Q: What surface of the target does this binder cover?

A: The binder, a nanobody, covers a helical stretch of retinol binding protein 2, along with neighbouring loops and strands. All structures and binding outcomes here are computed predictions, and none is a measurement.

Q: The target sequence is: KEQNIFKHWHCCFIVFPPDIDFATRKIAAHLTQTKVIVQNGDKFETKTLSTFRNYEVNFTVGEEFEEFTKGLDNRTIQTLVTWDGDKLVAVQKGEKANRGWKQWIEGDLLHLDIYVEDKVCKQVFKKKP

The starting binder is: EVQLVESGGGLVQPGGSLRLSCAASGYISSIDVTGWYRQAPGKGREFVAAIGSDGYIVYADSVKGRFTISRDNSKNTVYLQMNSLRAEDTAVYYCAAKRLFGPFRTYWGQGTQVTVSS

This is the structural model for those sequences.
Amino acid sequence: KEQNIFKHWHCCFIVFPPDIDFATRKIAAHLTQTKVIVQNGDKFETKTLSTFRNYEVNFTVGEEFEEFTKGLDNRTIQTLVTWDGDKLVAVQKGEKANRGWKQWIEGDLLHLDIYVEDKVCKQVFKKKP
Amino acid sequence: EVQLVESGGGLVQPGGSLRLSCAASGYISSIDVTGWYRQAPGKGREFVAAIGSDGYIVYADSVKGRFTISRDNSKNTVYLQMNSLRAEDTAVYYCAAKRLFGPFRTYWGQGTQVTVSS
């Protein structure tokens, strides 16, 4: 009998591809994002909130859905999220190859890897009390 | 997609000033950082200044106090005001716009030449 879990996460650390300059990393550290994740079993309602952009995506693990990446790169993709152990793994089929993400929790940290083609952006969020 | 067009380069004497413009078009709401880079002949491209979508600004040490980056959201344009120009500022100046959150992407402009010469 699982409860709906409502958790706020704010980004505290971003790891970019090695070729990203120091100034860009410094600016990124000042950009504030909050993730809101509500889970009920395999159903997820997710929001990424900031002063400059909000993004929402809802899904059920194992059920492919059409996703429009509004405010990100504005592409229509087919997304399937599955469990890989304790990690959520998304495959996003569309114009760009190797597009997807992985999310998992270690302690009070939420890890998010976002990839497209040969680029990876790694983000770490800390759970709000 | 995002297109960037730089303008405002030219020939100027040492101690002079120029203002560069970077006009953005296309789907610009996805851009998290806009900045200026420069490349002198025979050298690598180096960072000059950048501004984040929240207004946070970073300058290279070599330009602090002389260059000012600013943004006019009504015109989708980022400016670089370059004062007290020196011969070592001679380079092609490139505008770059970066999407950091979501699928990572960098967009580059074509470049504008700045020449500081007596």

How are edits numbered and compared?

A: Numbering runs sequentially along each chain, with no antibody scheme. Each mutant is built on and compared with the reference, the best binder so far.

Q: Might the S53G mutant be expected to bind more poorly?

A: No, predicted binding is similar. In CDR2, the binder's S53 rests against target F52, whereas glycine only grazes F52 and L31. The serine side chain seems dispensable, but the reference stays unchanged.

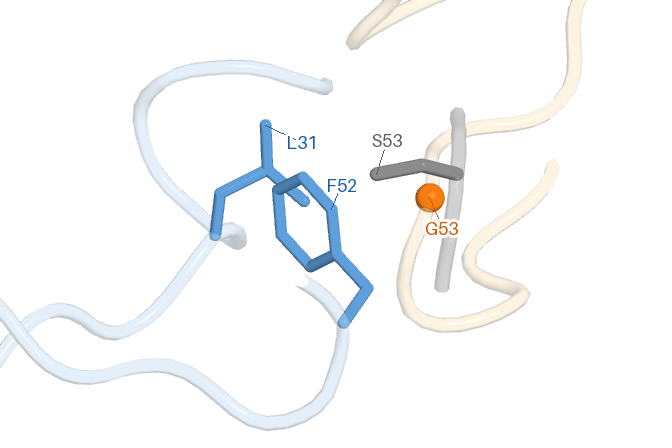
S53G near target L31 and F52, with the old side chain gray, the new one orange and target residues blue. In every panel, a dashed line is a polar contact in that particular model; only those that persist from model to model count as bonds in the text.

Q: Does D54N make a better or a worse binder?

A: Neither; it is predicted to stay comparable. This CDR2 residue keeps its contact with target L31, and asparagine, which unlike aspartate can donate a hydrogen bond, adds one to the backbone of target H30. That brings no clear gain, and the edit is set aside.

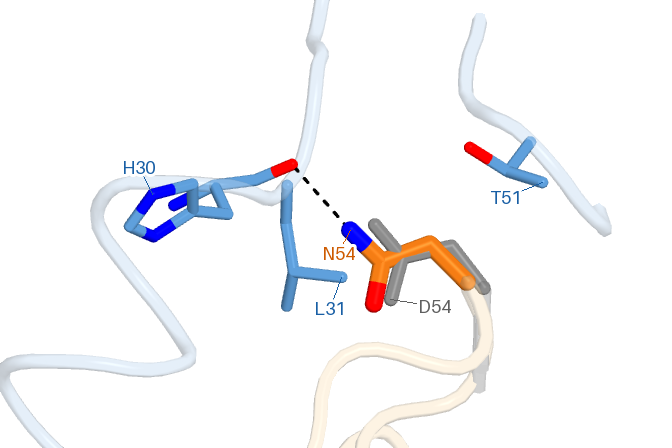
D54N beside target H30, L31 and T51.

Q: Briefly: S30A, G52S and P103F, and binding?

A: Together they impair predicted binding, and the mutant has no reliable placement. In the reference, CDR1's S30 hydrogen-bonds to the backbone of target L72, CDR2's G52 skims target I27, and CDR3's P103 touches target D73 and V116. Alanine cannot make that bond, and the other edits add bulk, but their effects cannot be separated.

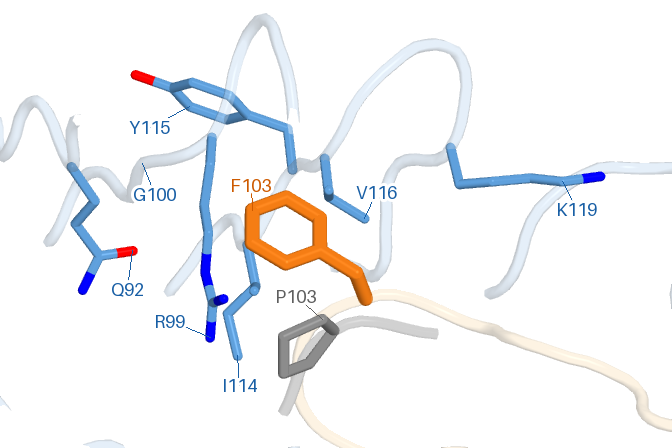
P103F overlaid on the reference pose, near target R99, I114 and V116.

Q: After G52I and F104I, how well does it bind?

A: Probably less well, with no dependable pose predicted. Isoleucine may crowd the space between binder position 52 and target I27. In CDR3, it also replaces a broad ring lying against target F16, I20 and K119. Either change could be responsible.

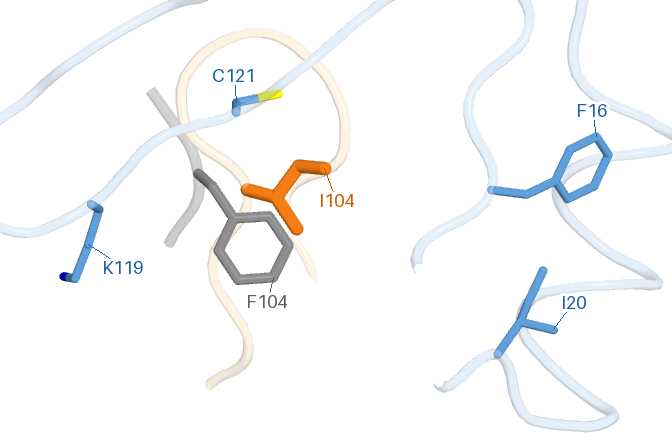
F104I among target F16, I20, K119 and C121.

Q: Would you expect S30H with G52F to help engage the target?

A: No, the pair should hinder engagement, and the modelled position is uncertain. Both put rings where small residues sit, beside target L72 and I27 respectively. Each mutant so far that enlarges binder G52 fares worse, suggesting limited room, though other edits always accompany it.

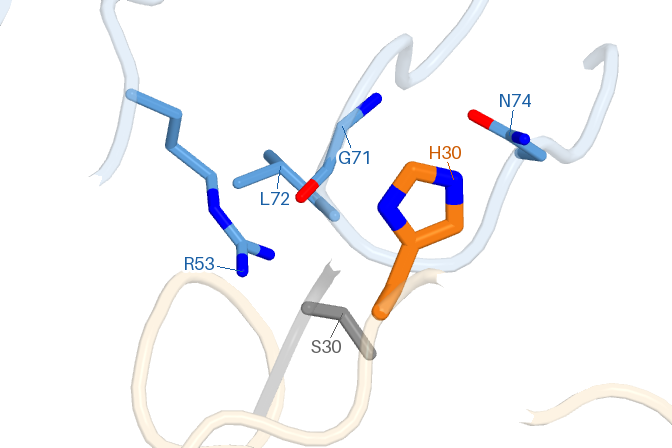
S30H near target R53, G71, L72 and N74.

Q: V33L, R99K and F101S: good idea or bad for binding?

A: Bad; predicted binding drops, and no clear pose emerges. In the reference, CDR1's V33 touches target I27, while CDR3's R99 hydrogen-bonds to the backbone of target L72. Binder F101 nestles among target I14, L31, Q33, F52 and Q123. Small, polar serine is unlikely to fill that largely greasy pocket, making it a suspect without clearing the others.

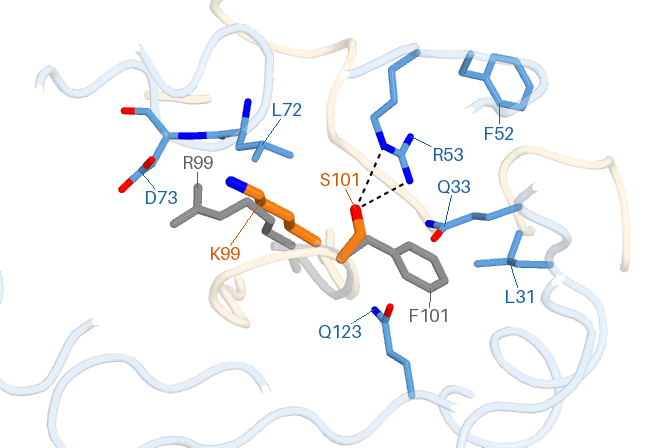
F101S and R99K with target L31, Q33, F52, L72 and D73.

Q: Might the mutant with A50I and I51F bind more poorly?

A: No, binding should be similar. In CDR2, isoleucine 50 reaches target A23 and I27, where alanine only brushes I27. Position 51 hardly meets the target either way. Binder Y37 gains a hydrogen bond to target T24, while binder P103 loses target D73. The extra bulk seems tolerated, but neither edit is kept.

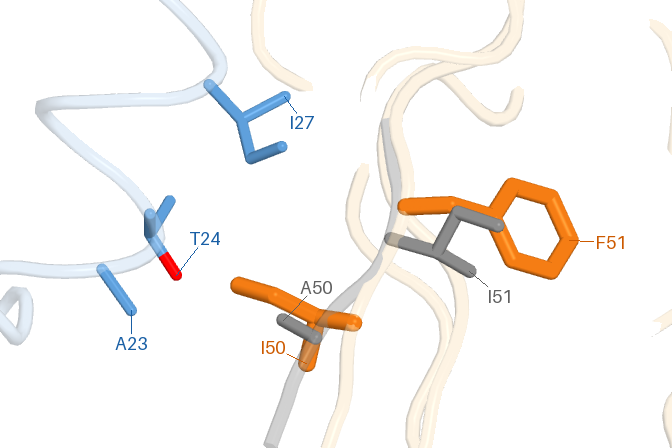
A50I and I51F by target A23, T24 and I27.

Q: Do Y27R, D32K and I51F make a better or a worse binder?

A: A worse one, by prediction, without a trustworthy pose. In the reference's CDR1, Y27 hydrogen-bonds to target G71 and N74, and D32 forms a salt bridge with target R53. Lysine would turn that attraction into repulsion. Since I51F is tolerated alongside A50I, the two new positive charges are likelier causes.

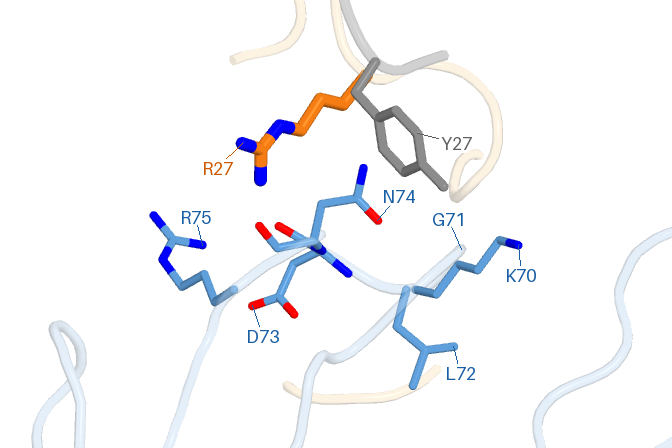
Y27R overlaid on the reference pose, near target G71, N74 and R75.

Q: Briefly: P103G and binding?

A: No real effect is predicted. Glycine gives up proline's contacts with target D73 and V116 and just brushes target C121, while binder Y27 loses its hydrogen bonds. Neither the proline nor those bonds appear essential. The reference stands.

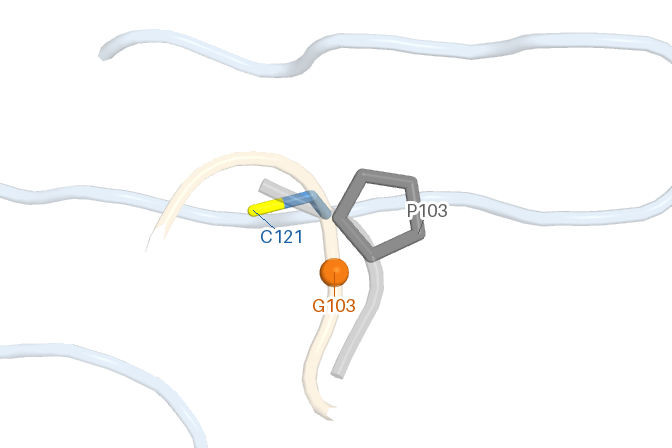
P103G near target C121, with the reference overlaid on the new pose.

Q: After S53K and F101G, how well does it bind?

A: Probably less well, and its predicted placement is unreliable. Lysine puts a long, charged chain beside target F52, and glycine removes the ring from the pocket by target I14 and L31. Both mutants lacking binder F101 suffer, which suggests the ring is an anchor, though neither isolates it.

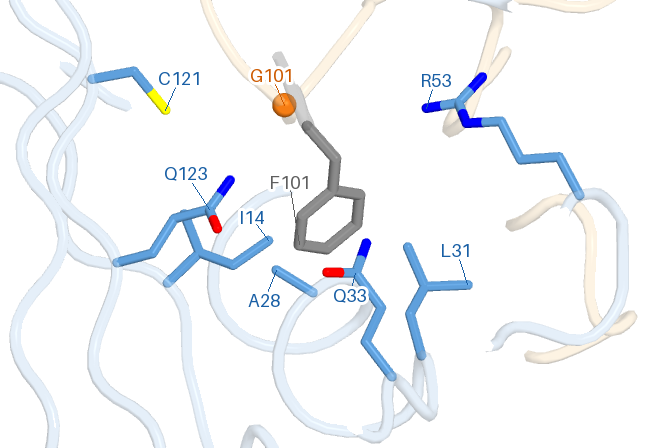
F101G amid target I14, A28, L31, Q33 and Q123.

Q: Would you expect S53G, R99F and P103F to help engagement?

A: Yes, they should help, and this mutant becomes the reference. Binder F99 gives up arginine's hydrogen bond but still lies against target L72. Binder F103 now meets L72 too, along with target D73, so the rings may reward covering that leucine. Binder Y27 and S30 lose their hydrogen bonds to this loop.

Glycine 53 again only grazes target L31 and F52. Its neutral result alone points toward the phenylalanines, without separating them. P103F also appears in an earlier, poorer mutant, so its partners evidently matter.

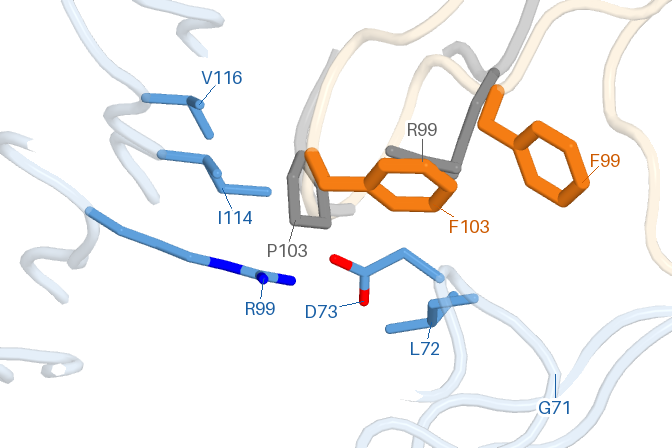
P103F and R99F near target L72, D73, I114 and V116.

Q: Y27M and Y56Q: good idea or bad?

A: Bad; predicted binding drops sharply. Binder Y27 now hardly touches target N74, and methionine adds contact with D73 and N74. In CDR2, Y56 lies across K26, I27 and H30 of the target helix. Glutamine hydrogen-bonds to the latter two but loses K26. Those bonds may be a poor substitute for a broad aromatic face, though Y27M could share the blame.

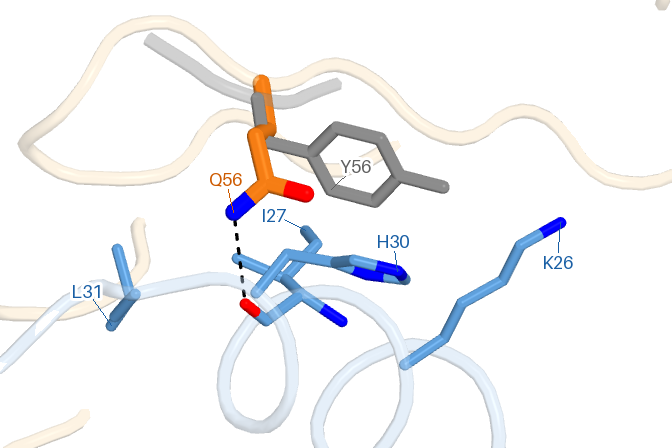
Y56Q against target K26, I27, H30 and L31.

Q: Might the mutant with Y27F and F99V bind more poorly?

A: Yes, poorer binding is expected. Binder F27 touches target G71 through N74, more than the tyrosine does, but the shorter V99 keeps no consistent contact. Losing the ring against target L72 plausibly outweighs the new contacts, although neither edit is tested alone.

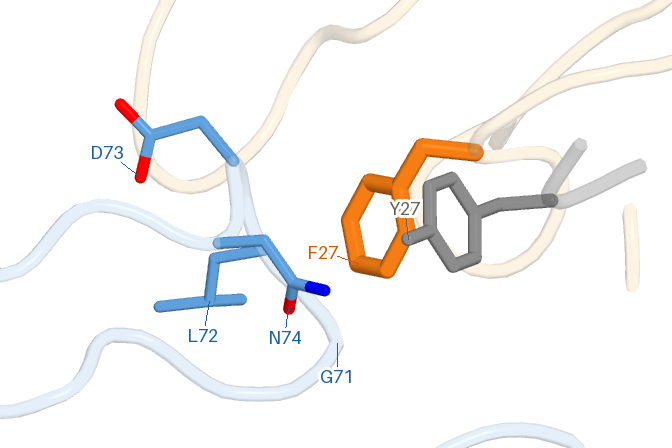
Y27F along target G71 to N74, with the reference overlaid on the new pose.

Q: Do G52L, F99H and F104M make a better or a worse binder?

A: A far worse one is predicted, with no settled pose. Leucine again enlarges the glycine near target I27, and histidine offers target L72 a more polar ring. Methionine replaces a ring that now touches target P17, V116, K119 and C121. Any of these could contribute.

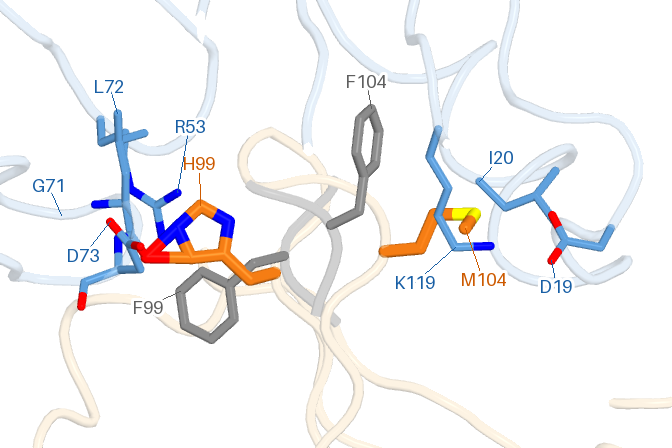
F104M and F99H with target I20, L72, D73 and K119.

Q: Briefly: K98R and binding?

A: It improves predicted binding and joins the reference. This CDR3 residue keeps its salt bridge with target D21 and its contact with T24, though the hydrogen bond to T24 goes. Binder F103 also gains target T69. Arginine's broad charged group may suit the aspartate better, but the contacts do not clearly explain the gain.

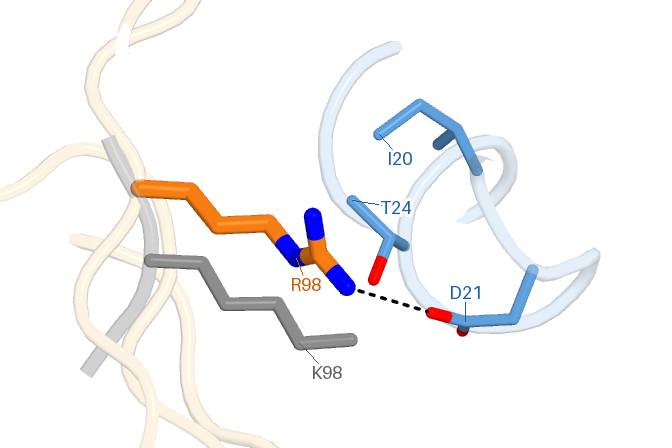
K98R beside target I20, D21 and T24.

Q: After D54N and G102P, how well does it bind?

A: Probably better, so both are kept. Binder N54 again hydrogen-bonds to the backbone of target H30. In CDR3, G102 only skims target I114, whereas proline settles against target T48 and Y55 and may stiffen the loop. Binder R98 also gains a hydrogen bond to target T24. D54N alone is neutral in the starting binder, so proline is the likelier contributor, though it is never isolated.

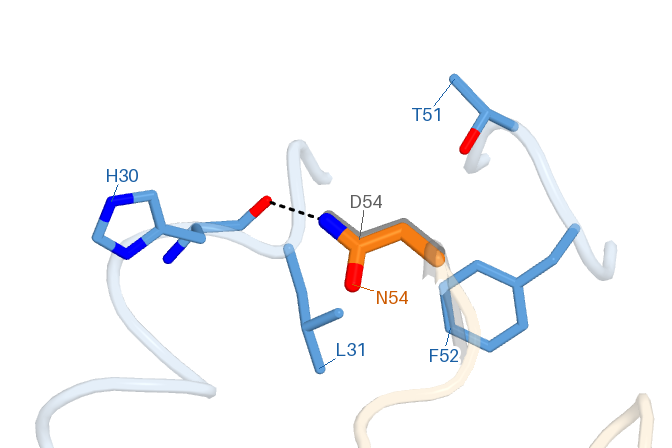
D54N near target H30, L31, T51 and F52.

Q: Which design is best overall?

A: That last mutant, carrying S53G, D54N, K98R, R99F, G102P and P103F. It is predicted to bind far better than the start, with a confidently modelled interface.

Its sequence is: EVQLVESGGGLVQPGGSLRLSCAASGYISSIDVTGWYRQAPGKGREFVAAIGGNGYIVYADSVKGRFTISRDNSKNTVYLQMNSLRAEDTAVYYCAARFLFPFFRTYWGQGTQVTVSS

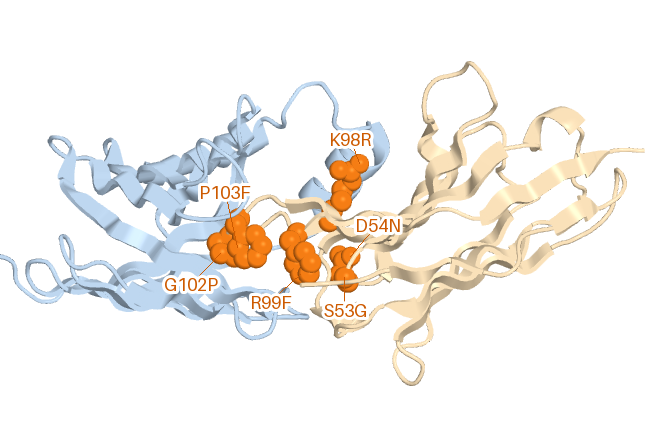
The final complex, with the target pale blue, the binder pale orange and side chains that differ from the start as orange spheres.

Q: What does this target want from a binder?

A: The predictions favor a largely hydrophobic CDR3. Binder F99 and F103 cover target L72 and D73, F101 sits by target I14 and L31, and P102 meets target T48 and Y55. Binder L100 and F104 both contact target F16. Along the target helix, they favor keeping the binder's aromatic Y56, with V33 and V58 against target I27.

Complementary charges flank this packing: arginine at binder position 98 for target D21, and aspartate at 32 for target R53. Of the retained edits, only K98R shows a predicted gain by itself.

The combined edits argue, less firmly, against enlarging binder G52, stripping the rings from positions 56, 99, 101 or 104, and putting positive charges at 27 and 32. Extra hydrogen bonds or contacts alone do not reliably improve predicted binding.